The target is adenine phosphoribosyltransferase from Roseiflexus castenholzii: MTINLTDLIRNVPDFPVPGIQFKDITPLLQHGAAFKQVIDTLAARYEGRSLDAVVGVESRGFIFSAPLAYRLGIGLVPIRKPGKLPWETFAVEYDLEYGSNKLEMHRDALDPGARVVVIDDVLATGGTVAAACQLVETAGAVVEEVACLIELTLLKGRERLANYSFFSMLQY

The starting binder is a 116-residue nanobody: QVQLQESGGGLVQPGGSLRLSCAASGDIYDFDYMGWYRQSPGKQRELVATIDWDGVIYHVYSVKGRFTISRENAKNAWYLQMNSLKPEDTGVYYCHAVDDDFEESWGQGTQVTVSS

The target's site includes a largely hydrophobic stretch from Phe15 to Phe22, a basic patch at Lys81 and Lys84, and loops around Tyr98 and Thr125. Numbering is sequential along each chain, without an antibody scheme. Every structure and binding verdict here comes from prediction, not measurement. Each variant is built on and compared with the best design so far, called the reference.

Assume D54N is introduced in CDR2. Is binding predicted to drop?

Result: No, it is predicted to stay level. Like aspartate, Asn54 hydrogen-bonds to target Thr128, and it adds contact with target Ala124 and a backbone hydrogen bond with Thr125. The charge appears dispensable here, but the reference stands.

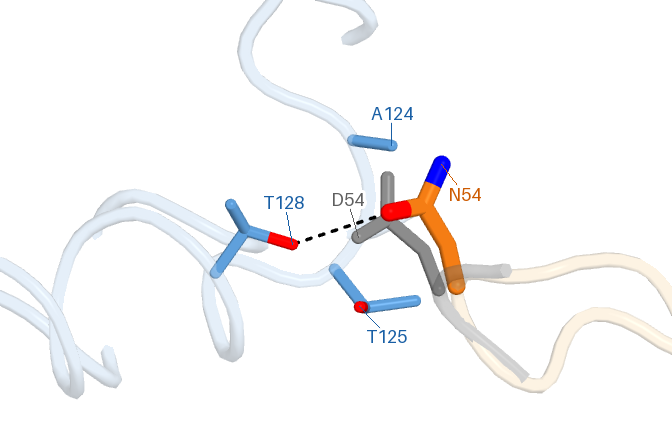
D54N beside target Ala124, Thr125 and Thr128, with the old side chain gray, the new one orange and target residues blue. The close-ups each come from a single predicted structure, whose polar contacts are dashed; some don't hold up in repeat predictions, and the text doesn't count them.

Does H96F, in CDR3, bind less or more avidly than the reference?

Result: About equally, by prediction. Phenylalanine rests against target Val17, which histidine only grazes, but this hydrophobic contact brings no clear benefit and is not kept.

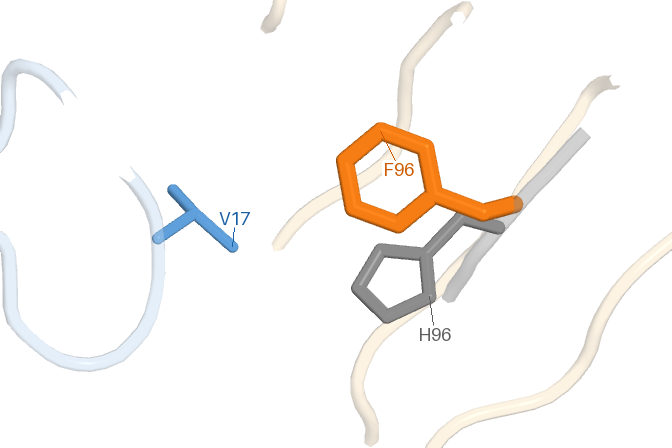
H96F beside target Val17.

Suppose G55S is introduced in CDR2. What happens to binding?

Result: Little change is expected. Serine supplies a small side chain that meets target Leu96, while binder Arg71 loses contact with that same leucine, perhaps an even trade. The reference stays.

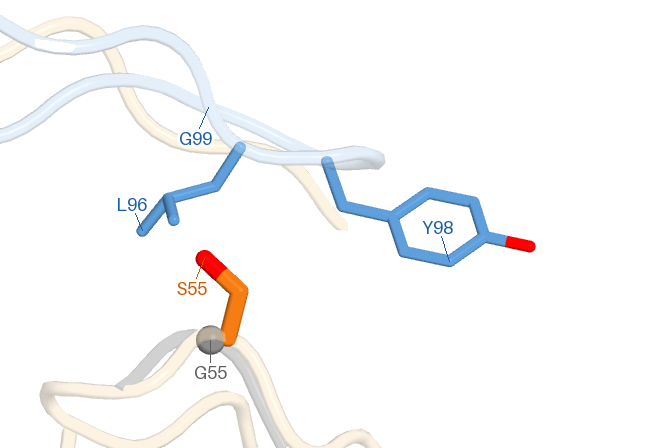
G55S with target Leu96, Tyr98 and Gly99.

Assume the binder takes D54Q. Is binding predicted to drop?

Result: Yes, it is predicted to drop. Glutamine makes a backbone hydrogen bond with target Thr125 but loses the bond to Thr128 that both aspartate and asparagine make. Its extra carbon may carry the amide too far, and Asp54 remains.

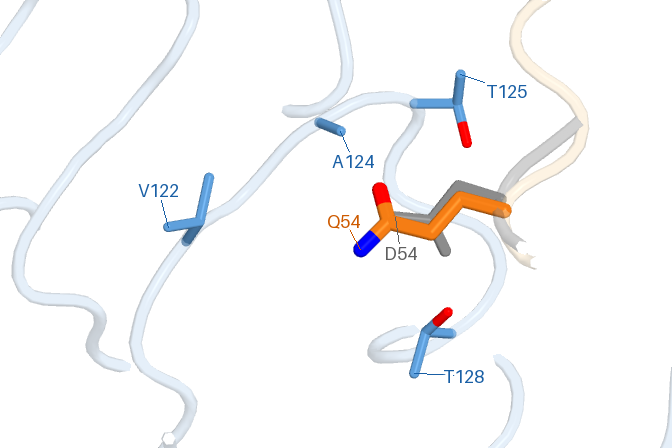
D54Q with target Val122, Ala124, Thr125 and Thr128.

Can you tell whether D100Y, in CDR3, binds less or more avidly?

Result: The two are predicted to bind about equally. Tyrosine gives up a salt bridge with target Lys84 but also removes a negative charge near target Glu58. Lost attraction and relieved repulsion may cancel, and the swap is set aside.

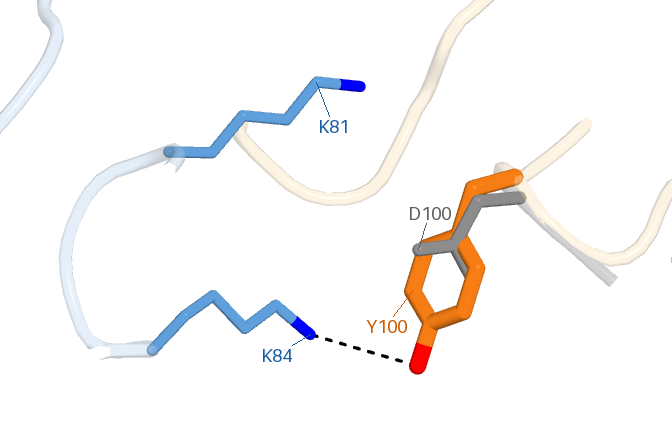
D100Y near target Lys81 and Lys84.

Suppose I51N is introduced in CDR2. What happens to binding?

Result: It is predicted to improve, and this variant becomes the reference. Ile51 only brushes target Tyr98, and Asn51 has no stable target contact, so direct contacts do not explain the gain. The polar side chain may let the loop settle differently, since binder Trp53 now hydrogen-bonds to target Tyr94, and binder Asp54 to the backbone of target Thr125.

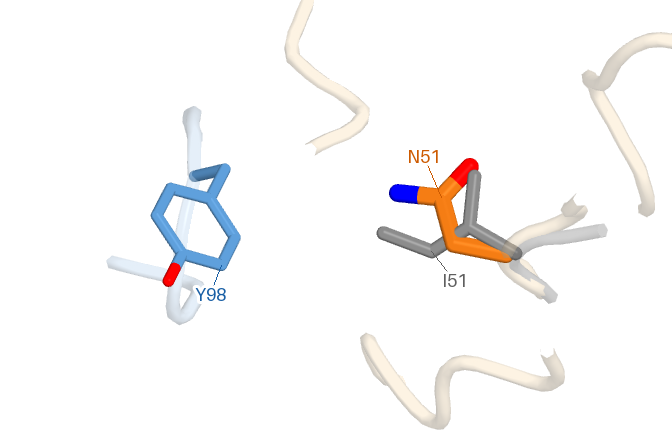
I51N near target Tyr98.

Assume Y58H is added, also in CDR2. Is binding predicted to drop?

Result: No, it is predicted to rise, and the reference now carries I51N/Y58H. Either ring lies against target Ile20. Elsewhere, binder Asn73 gains a hydrogen bond to target Ser100 while binder Asp54 loses its bonding to target Thr128, leaving the cause unclear.

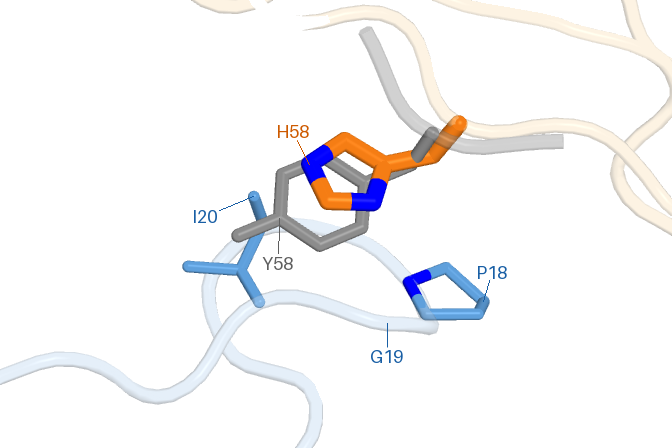
Y58H with target Pro18, Gly19 and Ile20.

Does Y33L, in CDR1, bind less or more avidly than the reference?

Result: Far less avidly, by prediction, so Tyr33 stays. Leucine touches the same target residues, Pro16, Val17 and Ile20, although binder Asp100 loses its current salt bridge with target Lys81. A broad, flat ring may cover this hydrophobic loop better than a branched chain does.

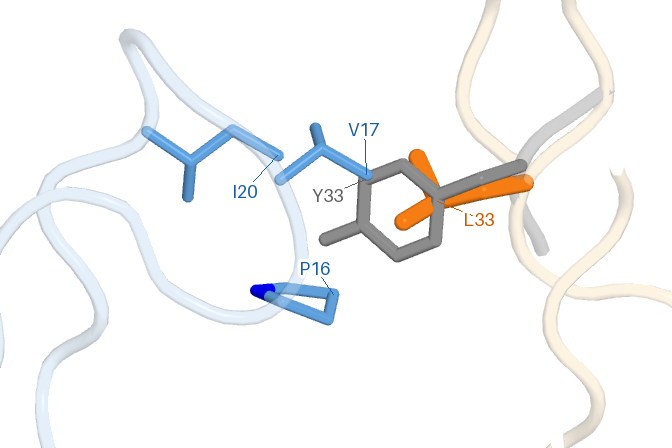
Y33L against target Pro16, Val17 and Ile20.

Suppose the binder takes H58K. What happens to binding?

Result: It is expected to weaken sharply, and His58 is retained. Lysine keeps contact with target Ile20 and adds Gly19, so the contacts do not account for the loss. A flexible, charged chain may suit this nonpolar surface less well than either ring.

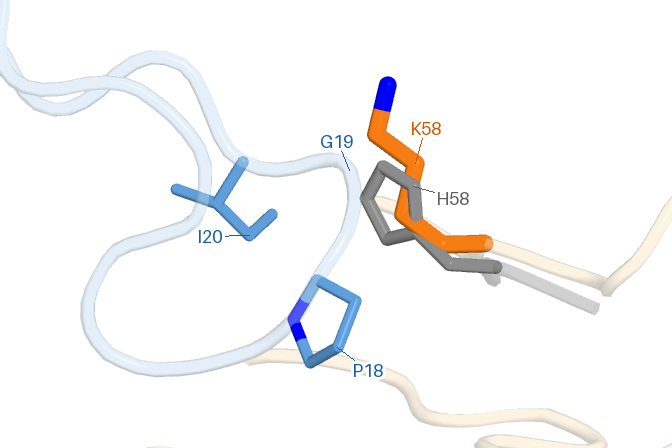
H58K with target Pro18, Gly19 and Ile20.

Assume Y29L is introduced in CDR1. Is binding predicted to drop?

Result: Yes, a drop is predicted, and the reference stands. Tyrosine spans target Pro82, Asn101 and Lys102, whereas leucine reaches only Pro82. Hydrophobicity alone apparently cannot replace the ring's reach.

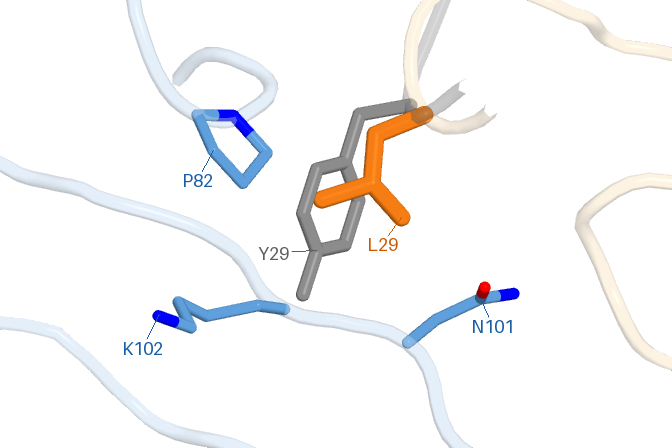
Y29L with target Pro82, Asn101 and Lys102.

Would you say D100I binds less or more avidly than the reference?

Result: Less avidly, as modelled, so Asp100 stays. Isoleucine removes the repulsion with target Glu58 but forfeits the salt bridge to target Lys81 and hardly reaches Ser59. Tyrosine is tolerated in the starting design, so lost charge may not be the whole reason: side-chain shape or the changed reference could matter.

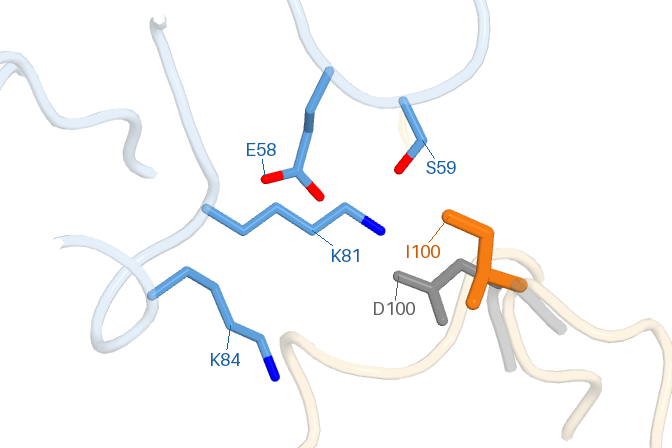
D100I among target Glu58, Ser59, Lys81 and Lys84.

Suppose G55Q is introduced in CDR2. What happens to binding?

Result: It is predicted to improve, and the swap joins the reference. Glycine skims target Leu96, and glutamine only skims target Glu97, Tyr98, Thr125 and Leu155. However, binder Trp53 gains a backbone hydrogen bond with target Tyr98, and binder Asp54 settles against target Leu96. The benefit may come from a loop adjustment that the shorter serine does not produce in the starting design.

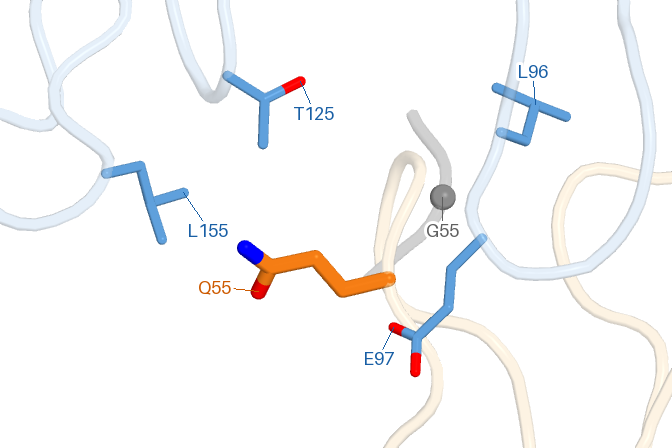
G55Q among target Leu96, Glu97, Thr125 and Leu155.

Assume D32G is introduced in CDR1. Is binding predicted to drop?

Result: Yes, it is predicted to drop steeply, and Asp32 is kept. Glycine cannot form aspartate's salt bridge with target Lys81, and it may also loosen the loop. The variant cannot be placed reliably on the target, so its contacts are uncertain.

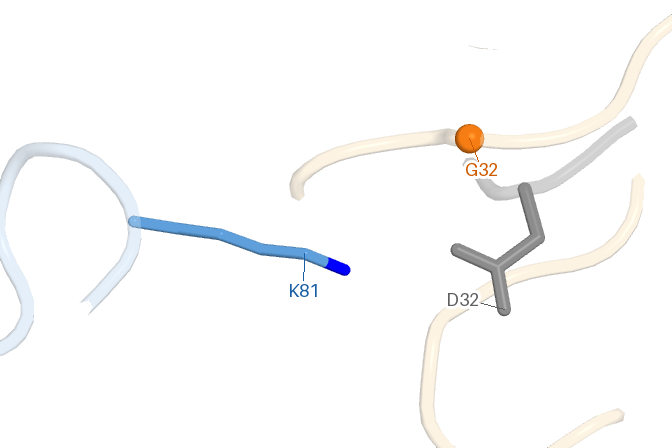
D32G near target Lys81, with the variant laid onto the earlier design's pose.

Does V56T, in CDR2, bind less or more avidly than the reference?

Result: Less avidly, by prediction, so the swap is dropped. Valine nestles against target Glu97 and Tyr98, with a backbone hydrogen bond to Glu97. Threonine only grazes target Glu97 and Thr125, and binder Ile57 takes over valine's contacts. The sizes are similar, which suggests that a hydroxyl fits poorly where a methyl sits.

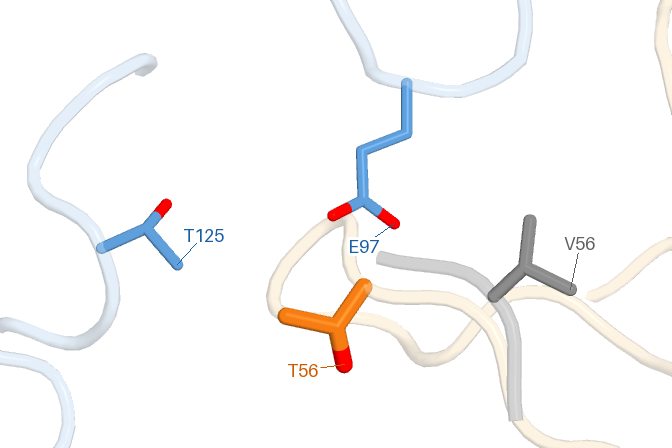
V56T near target Glu97 and Thr125, with the old binder laid onto the new pose.

Suppose N51I restores the original residue. What happens to binding?

Result: It is expected to weaken greatly, and Asn51 stays. In the current reference, asparagine both rests on target Tyr98 and hydrogen-bonds to it. Isoleucine's side chain cannot make that bond and scarcely meets the tyrosine, and the binder shifts. A position's role can evidently change as its neighbours change.

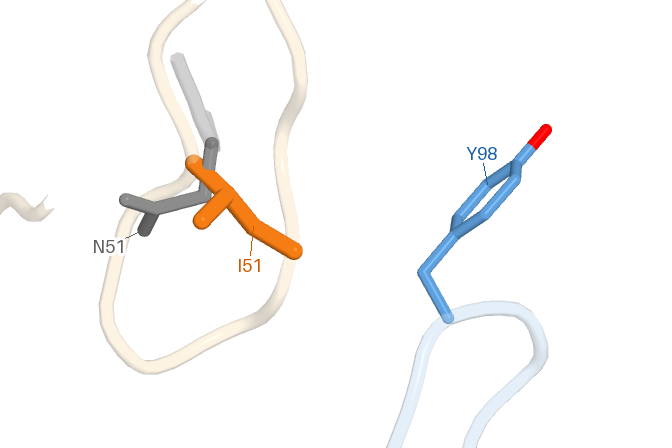
N51I beside target Tyr98.

Assume Y29V is introduced in CDR1. Is binding predicted to drop?

Result: Yes, a large drop is predicted, and Tyr29 remains. Valine keeps contact with target Pro82 but loses Asn101, Lys102 and the backbone hydrogen bond with Lys81. As with leucine, the smaller side chain seems unable to bridge this surface.

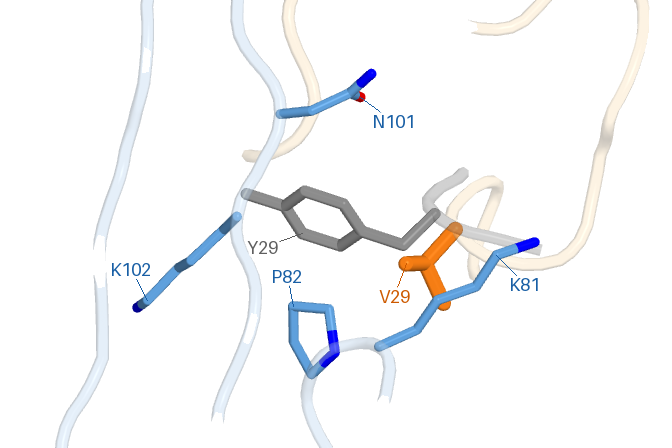
Y29V with target Lys81, Pro82, Asn101 and Lys102.

The best design overall is I51N/G55Q/Y58H, predicted to bind far better than the start, with a confidently modelled interface: QVQLQESGGGLVQPGGSLRLSCAASGDIYDFDYMGWYRQSPGKQRELVATNDWDQVIHHVYSVKGRFTISRENAKNAWYLQMNSLKPEDTGVYYCHAVDDDFEESWGQGTQVTVSS

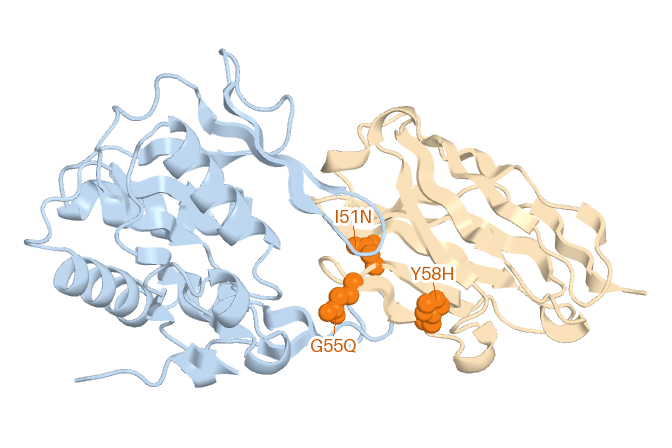
The final complex, with the target pale blue, the binder pale orange and the I51N/G55Q/Y58H side chains as orange spheres.

Against this target, the predictions favor aromatic rings and an acid in CDR1. Binder Tyr29 bridges target Pro82, Asn101 and Lys102, binder Tyr33 covers target Pro16, Val17 and Ile20, and binder Asp32 pairs with target Lys81. Binder Trp53, Arg71 and Phe102 also line the interface, though no variant tests them.

In CDR2, they favor Asn51 bonded to target Tyr98, a short polar side chain at binder position 54, glutamine at 55, nonpolar valine at 56 and histidine at 58. They argue against smaller aliphatic replacements for the CDR1 tyrosines, glycine at 32, isoleucine at 51 or 100, glutamine at 54, threonine at 56 and lysine at 58.